The surface this nanobody covers is a helix at the C-terminal end of a restriction endonuclease from Pseudomonadota, together with a neighbouring loop from much earlier in the chain. All the structures here are modeled, so every effect on binding is a prediction rather than a measurement.

The target: MKESGTLTKSVTEWLNKTGFPLEMEAAAAFREAGFDVRQSATFADPQADKGREIDVLAQDPDWIGILDISFVVECKSAQKPWVVFMSDDVLKTSNRLDAFGVKSGVARAVLAKRISMGIQRELPLLAAYIQRPNRGGYGFRQAMGGNHDEAFGAAIAALKACHGVSQDRGEGKLPRLAFAFPIIVVDSPIFECERNLEGELVLTEVQKSEFLFSAHIPSQVGCCIRVVRREYLSEVARESKELADALRNNLARDESKILAEAL

The starting nanobody: QVQLVETGGGLVQAGGSLRLSCATSGFEFSKSFGGWYRQAPGKERELVASIDFRDITDYADSVKGRFTISRDNAKNTISLEMNSLKPDDTAVYYCNILDLLRGGKKNWGQGTQVTVSS

Predicted structure:
């Protein structure tokens, strides 16, 4: 922003008290990584008959129109820190395909079949994303918060948006291999919390973390949600592009087969 | 409009070979998806083989190992080499080529008859 007078300075000070600078920074990071980015995009809320806004929607460019890969970025500007509650067994009994990300029914079916045939052979670039360690976050909270649960609000908003942008197409249209991955970006510290062997709470400040979250929307939907500091934005955008590239590589044959069968 | 011309059909003895060719005009061939389909009397049209712009190929189980699809971007053609032909391969063979840059259009040609005698 070019400083040219008192009014410009006053408007700048107002903007810095809002969430818009963080959203703009997130959008810029994802554009730099090669995504098509929409800010303040609208989607249908499955639990309400009206649209809701997505802070940042980053979509991998797709000229074929079958493999739709989206990253939903919810931005939280807050003074107070955030806590992710960690456990060594979060994913021990969880469905790892569901934890991977929100996806269309067609996309889920394709991945499930390939996994049953041998994930390392069939999906070599996706295997590590799906067969992640059991350790993870089981909860996400804002520390020292007031009467409002900003962490739950961010998680539910991100998950609802992922669900809304990843639905199957109607009958008679080309099937969608749709994927949506939720990300929360914060501009205040993130801590991971766990108990040590002596039973004491240990807090570790981190730049990024991840937690399993589920909600009814209106059916049960859940996946791991990434939470990152603003300083990690360039990295999470690049990591997101790597995941998009891995999806396109590992699912290219399935994409071609769907196209062939639709003719 | 996209124009498709199938050639190479005919009558052949079981165990013989034929090479089908599909020549195209009117779209960007290097960003295309191509397929060979067949329709026997009283049956629905079925996919035989496909090839996309990345040269990813796929084949029906009934022809795998006997048929080979290929493309030649210089000649704007997609070809199907058919070996070890069986009477069950008797059908009208159609190509279809889809322009992926401008969205797909279904552009069926007249087809070419393949008849395999015992």
């Amino acid at each position: 922003m070019k400083e040219s007078g008192t009014l410009t300075k006053s408007v700048t000070e107002w903007l810095n008290k809002t969430g818009f600078p963080l959203e703009m920074e997130a959008a810029a990071a994802f554009r730099e990584a090669g995504f098509d980015v929409r800010q303040s995009a609208t989607f249908a809320d499955p639990q309400a008959d009206k649209g809701r806004e997505i802070d940042v929607l980053a979509q991998d460019p797709d000229w074929i129109g079958i493999l739709d890969i989206s990253f939903v970025v919810e931005c939280k500007s807050a003074q107070k820190p955030w806590v992710v509650f960690m456990s060594d067994d979060v994913l021990k009994t969880s469905n790892r395909l569901d934890a991977f990300g929100v996806k269309s029914g067609v996309a889920r079916a394709v991945l499930a079949k390939r996994i049953s045939m041998g994930i390392q052979r069939e999906l070599p670039l996706l295997a590590a994303y799906i067969q992640r360690p059991n350790r993870g976050g089981y909860g996400f909270r804002q520390a020292m918060g007031g009467n409002h649960d900003e962490a739950f609000g961010a998680a539910i908003a991100a998950l609802k948006a992922c669900h809304g942008v990843s639905q199957d197409r109607g009958e008679g249209k080309l099937p969608r291999l749709a994927f949506a991955f939720p990300i929360i970006v914060v501009d205040s510290p993130i801590f991971e919390c766990e108990r040590n062997l002596e039973g004491e709470l240990v807090l570790t400040e981190v730049q990024k973390s991840e937690f399993l979250f589920s909600a009814h929307i209106p059916s049960q939907v859940g996946c791991c949600i990434r939470v990152v500091r603003r300083e990690y934005l360039s990295e999470v955008a690049r990591e997101s592009k790597e995941l998009a590239d891995a999806l396109r590589n590992n699912l290219a044959r399935d994409e071609s087969k769907i196209l062939a069968e639709a003719l | 409009q996209v124009q498709l011309v199938e050639t190479g059909g005919g009558l052949v003895q079981a165990g013989g070979s034929l090479r089908l060719s599909c020549a195209t005009s009117g779209f960007e061939f290097s960003k295309s998806f191509g397929g060979w389909y067949r329709q026997a009397p009283g049956k629905e049209r079925e996919l035989v083989a496909s090839i996309d712009f990345r040269d990813i190929t796929d084949y029906a189980d009934s022809v795998k190992g006997r048929f080979t699809i290929s493309r030649d971007n210089a000649k704007n053609t997609i070809s199907l080499e058919m070996n070890s032909l069986k009477p069950d391969d008797t059908a009208v063979y159609y190509c279809n080529i889809l322009d992926l840059l401008r969205g797909g259009k279904k552009n069926w040609g007249q087809g070419t008859q393949v008849t395999v005698s015992s």

Numbering runs sequentially along each chain, without an antibody scheme. Each step makes substitutions in the nanobody and is compared with the incumbent, the best design so far.

## Step 1: F33I and R54Y

What happens when F33I and R54Y arrive together? In CDR1, F33 rests on the target's L259, A260 and L263. In CDR2, R54 forms a salt bridge with the target's E255 and a hydrogen bond to the A252 backbone.

The pair is predicted to weaken binding. No reliable complex emerges, so there are no new contacts to read and neither substitution can be singled out.

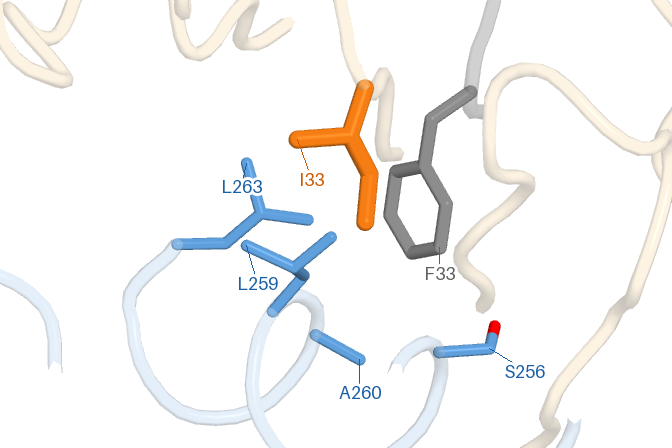
F33I beside the target's S256, L259, A260 and L263, with the old side chain gray, the new one orange and target residues blue. In every panel, a dashed line is a polar contact in that particular model; a bond that most other predictions lack is treated as absent in the text.

## Step 2: D58N

How does D58N affect CDR2, where D58 makes a salt bridge with the target's K257?

It is predicted to strengthen binding and joins the incumbent. N58 stays against K257 and hydrogen-bonds to the target's S256, which the nanobody's I56 now touches too, although R54 loses its bond to A252. A neutral amide, able to donate and accept hydrogen bonds, may suit this spot better than a charge.

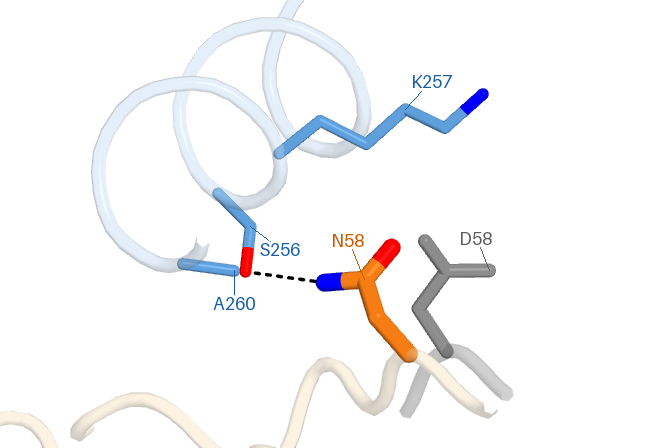
D58N with the target's S256, K257 and A260.

## Step 3: F33Y, R54V and I97R

What do F33Y, R54V and I97R do? F33 covers the target's S256, L259, A260 and L263, R54 meets A252 and E255, and I97 in CDR3 has no lasting partner on the target.

This design is expected to be a much weaker binder, and its placement is uncertain. A more polar ring, a lost salt bridge or the added charge could each be responsible.

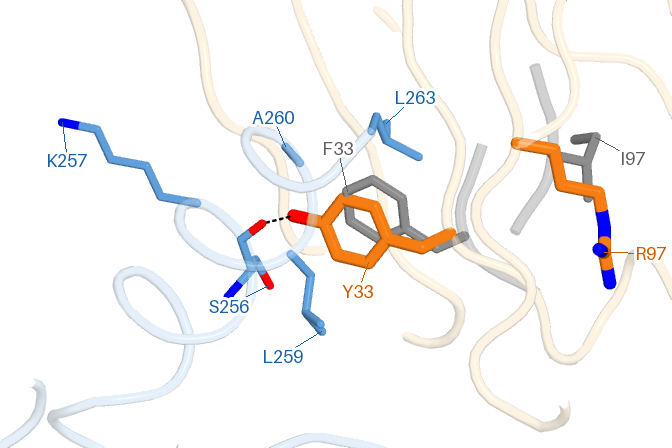
F33Y and I97R with the target's S256, K257, L259, A260 and L263.

## Step 4: L98Y

In CDR3, L98 leans on the target's L263. What does L98Y make of that contact?

Predicted binding is essentially unchanged, and the incumbent stays. Y98 touches the same leucine, so the ring seems tolerated without adding much. Elsewhere, I56 and N58 let go of S256, and the nanobody's K106 loses a hydrogen bond to the target's A262 backbone.

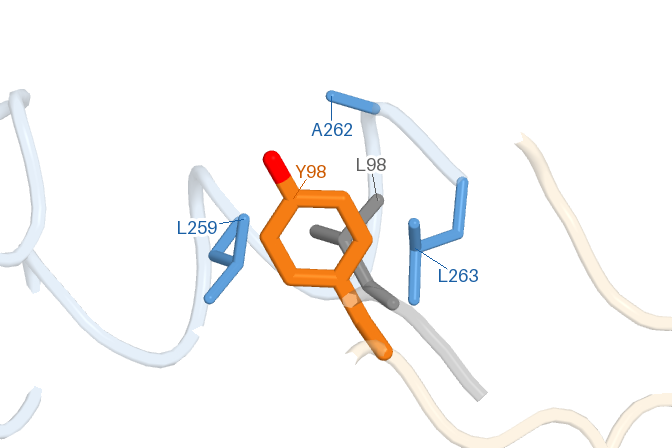
L98Y near the target's L259, A262 and L263.

## Step 5: G34M

G34 in CDR1 only grazes the target's L263. Does G34M change anything?

The variant is expected to bind about as well as the incumbent and is not kept. M34 makes no consistent contact, which suggests its side chain lies outside the interface. Its neighbour F33 slips off S256.

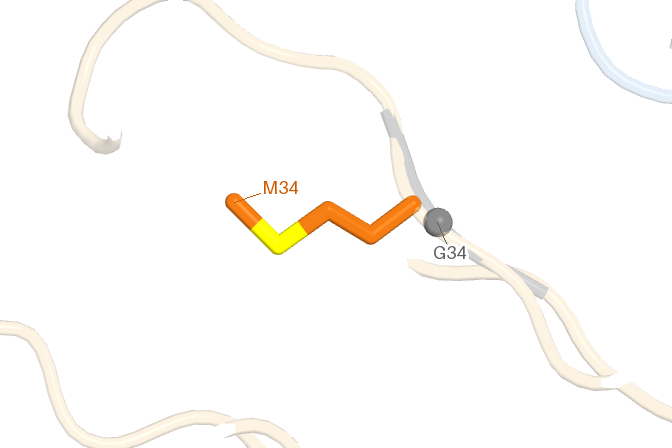
G34M, with no target residue close enough to draw.

## Step 6: S50Q

What about S50Q, at a CDR2 serine that brushes the target's A260?

This lone substitution is predicted to weaken binding sharply, leaving no trustworthy arrangement of the two proteins. Glutamine may simply be too long for the space facing A260.

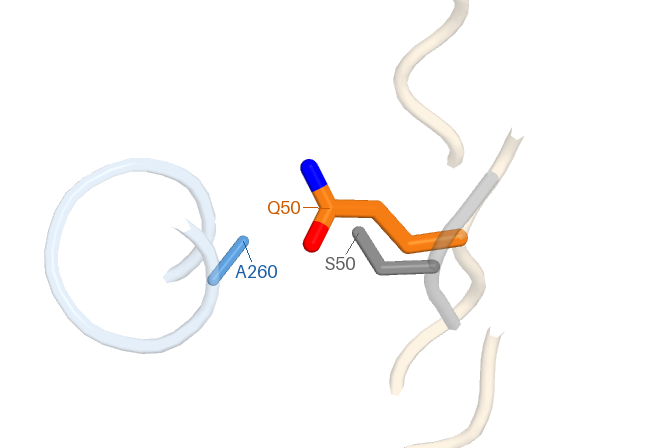
S50Q opposite the target's A260.

## Step 7: F33V and F53Y

How do F33V and F53Y work together? F33 spans the helix from S256 to L263, while F53 in CDR2 sits against the target loop's W63 and I64.

The result is expected to be a much stronger binder and becomes the incumbent. V33 keeps L259 and L263. Y53 touches I64, G65, E255 and L259 and hydrogen-bonds to E255, linking loop and helix. The nanobody's K31 also reaches I64, and the I56 backbone bonds to S256. The new hydroxyl is an appealing explanation, but the smaller valine may help the surfaces settle, and the credit cannot be divided.

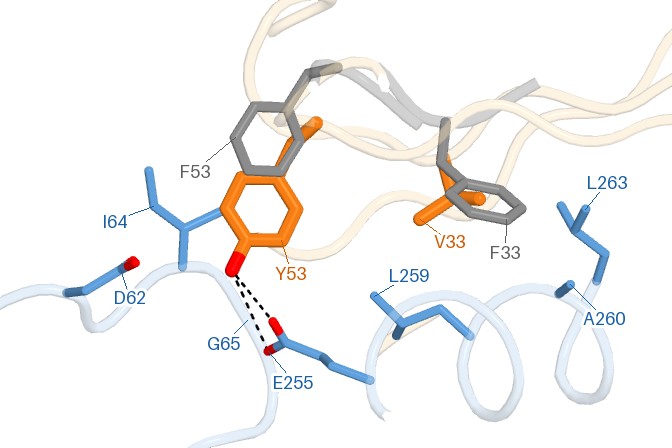
F53Y and F33V among the target's D62, I64, G65, E255, L259, A260 and L263.

## Step 8: G35K

G35 in CDR1 lies just within reach of the target's L263. What follows from G35K?

Binding is predicted to weaken, even though K35 hydrogen-bonds to the backbones of L259, A260 and A262. The nanobody's V33 and Y37 lose contacts with L263, and L98 leaves A262. Exposed carbonyls at a helix end are natural partners for lysine, but here its bulk probably displaces more useful interactions.

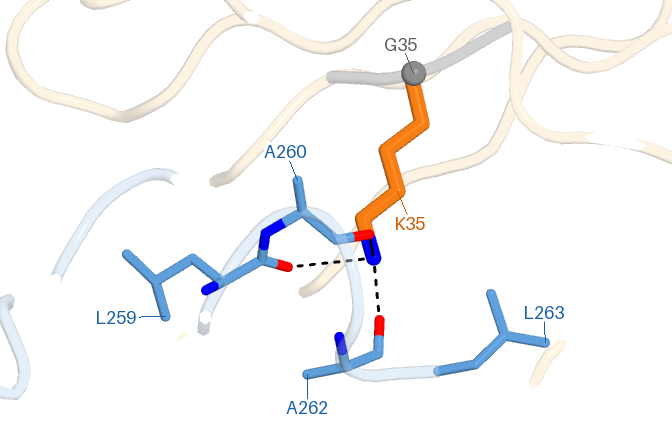
G35K beside the target's L259, A260, A262 and L263.

## Step 9: E28I, L101A and K105E

What is the effect of E28I in CDR1 with L101A and K105E in CDR3? Of the old residues, only L101 consistently touches the target, at W63.

The trio is predicted to strengthen binding, and all three enter the incumbent. None of the new residues holds on to the target, so the contacts do not explain the gain.

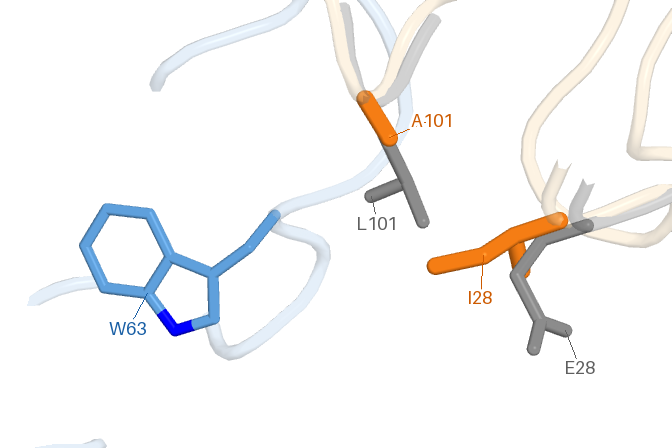
L101A and E28I, with the target's W63.

## Step 10: D52H and R54I

How does CDR2 respond to D52H and R54I? D52 hydrogen-bonds to the target's S256, while R54 now only skims R248, N249, A252 and E255.

A much weaker binder is expected, with no dependable binding geometry. Since R54 is so lightly engaged, disturbing D52 is a plausible cause, though every replacement of R54 so far has also accompanied an uncertain complex.

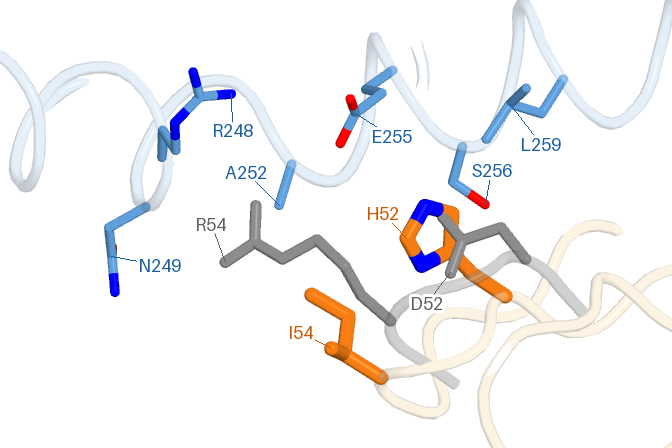
D52H and R54I with the target's R248, N249, A252, E255, S256 and L259.

## Step 11: S50V, Y53I and N58W

What comes of S50V, Y53I and N58W? S50 sits against the target's A260, and N58 bonds to S256. In this incumbent, Y53 hydrogen-bonds to both D62 and E255 while touching I64, G65 and L259.

Together they are predicted to weaken binding greatly. V50 adds a contact with L263, but I53 keeps only I64 and W58 finds no stable partner. Trading these polar groups for nonpolar ones probably costs more than the valine's contact returns.

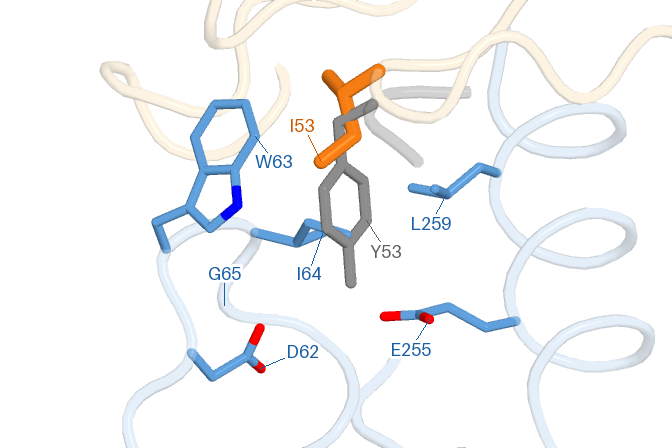
Y53I with the target's D62, W63, I64, G65, E255 and L259.

## Step 12: Y53I and I56T

And if Y53I is paired with I56T? Y53 links the target's loop and helix, while I56 touches A252 and S256 and bonds to S256 through its backbone.

This too is expected to be a far weaker binder. I53 again reaches only I64, and T56 only touches S256. The neighbouring T57 and N58 lose their hydrogen bonds to R253 and S256. With Y53I common to both steps, the tyrosine looks important, although it is never replaced alone.

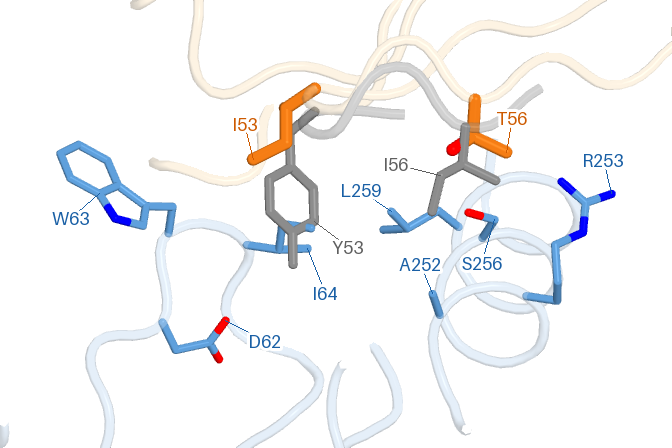
Y53I and I56T with the target's D62, W63, I64, A252, R253, S256 and L259.

## Step 13: D52F

D52 nestles against the target's S256 and hydrogen-bonds to it. What does D52F do on its own?

The prediction is for much weaker binding. F52 touches E255, S256 and L259, but its side chain cannot make the hydrogen bond. The nanobody's Y53 loses packing with G65 and E255, and L47 leaves A260. The ring probably crowds a place suited to a small polar group, which would also fit the histidine in step 10.

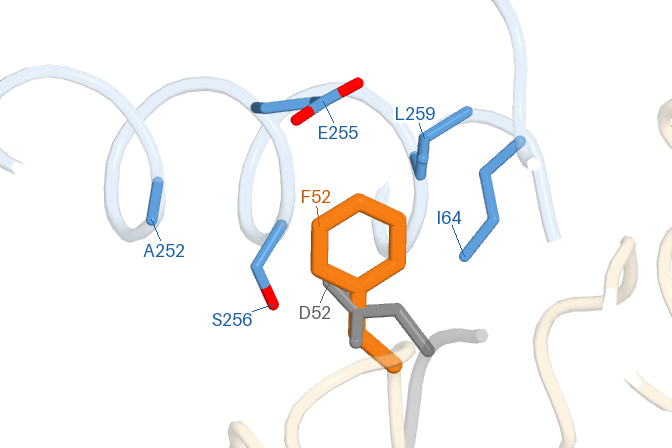
D52F with the target's I64, A252, E255, S256 and L259.

## Step 14: V33F, Y53F and N58D

What if V33F, Y53F and N58D restore three starting residues? V33 touches the target's L259 and L263, Y53 bonds to D62 and E255, and N58 bonds to S256.

The reversal is predicted to weaken binding substantially. F33 spreads across the helix again, F53 falls back to W63 and I64, and D58 scarcely reaches K257. R54 regains its salt bridge with E255, evidently without making up the difference. This supports the substitutions from steps 2 and 7 as a group.

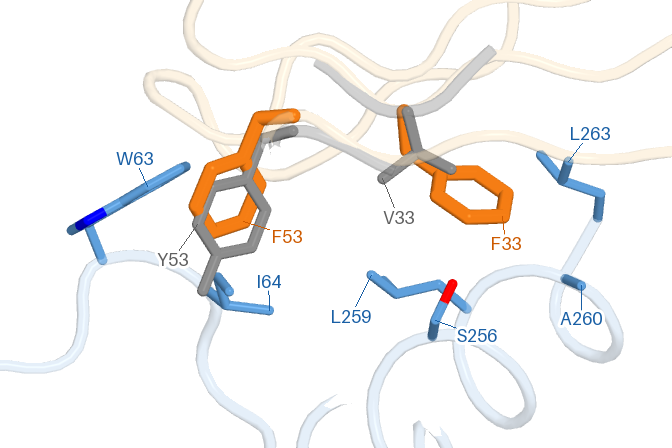
Y53F and V33F with the target's W63, I64, S256, L259, A260 and L263, the old binder laid onto the new pose.

## Step 15: N58R

How does N58R compare with the asparagine that hydrogen-bonds to the target's S256?

The arginine version is expected to be a weaker binder. R58 lies against K257, putting like charges together, and the bond to S256 is gone. Since aspartate also trails asparagine, the position seems to prefer a compact, neutral, polar side chain.

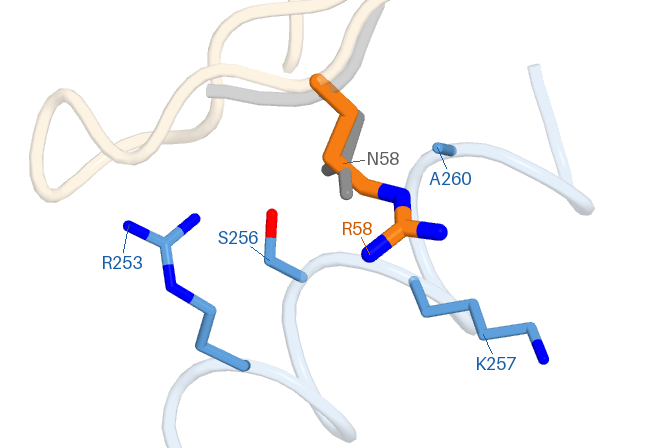
N58R with the target's R253, S256, K257 and A260.

## What this target wants

The best design is the incumbent from step 9, carrying E28I, F33V, F53Y, D58N, L101A and K105E. Its interface is modeled with confidence, and it is expected to be a much stronger binder than the start.

Its sequence: QVQLVETGGGLVQAGGSLRLSCATSGFIFSKSVGGWYRQAPGKERELVASIDYRDITNYADSVKGRFTISRDNAKNTISLEMNSLKPDDTAVYYCNILDLARGGEKNWGQGTQVTVSS

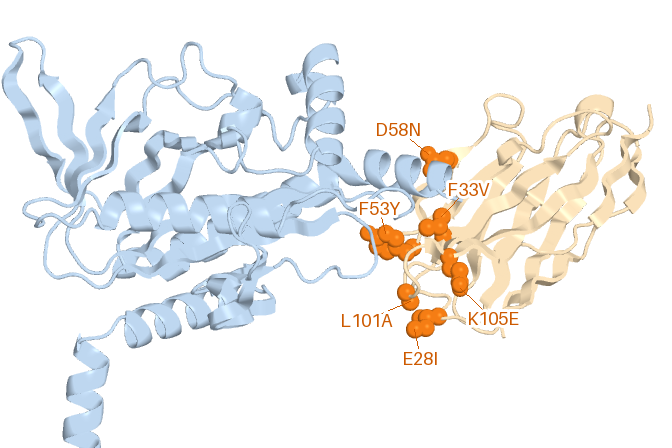
The final complex, with the target pale blue, the nanobody pale orange and side chains that differ from the start as orange spheres.

The predictions favor a CDR2 that supplies well-placed hydrogen bonds: D52 and N58 to the target's S256, the backbones of I56 and T57 to S256 and R253, and Y53 reaching between D62 and E255. They favor that tyrosine together with a compact, nonpolar V33 against L259 and L263. Around the helix tip, the nanobody's L47 and S50 meet A260, L98 meets L174 and A262, and Y37 and K106 bond to the target's backbone. K31 and L100 cover the loop's I64.

The same predictions argue against glutamine at 50, a ring at 52, lysine at 35 and a charge at 58, and less directly against isoleucine at 53. On this surface, a bigger side chain with more contacts can still be the poorer fit.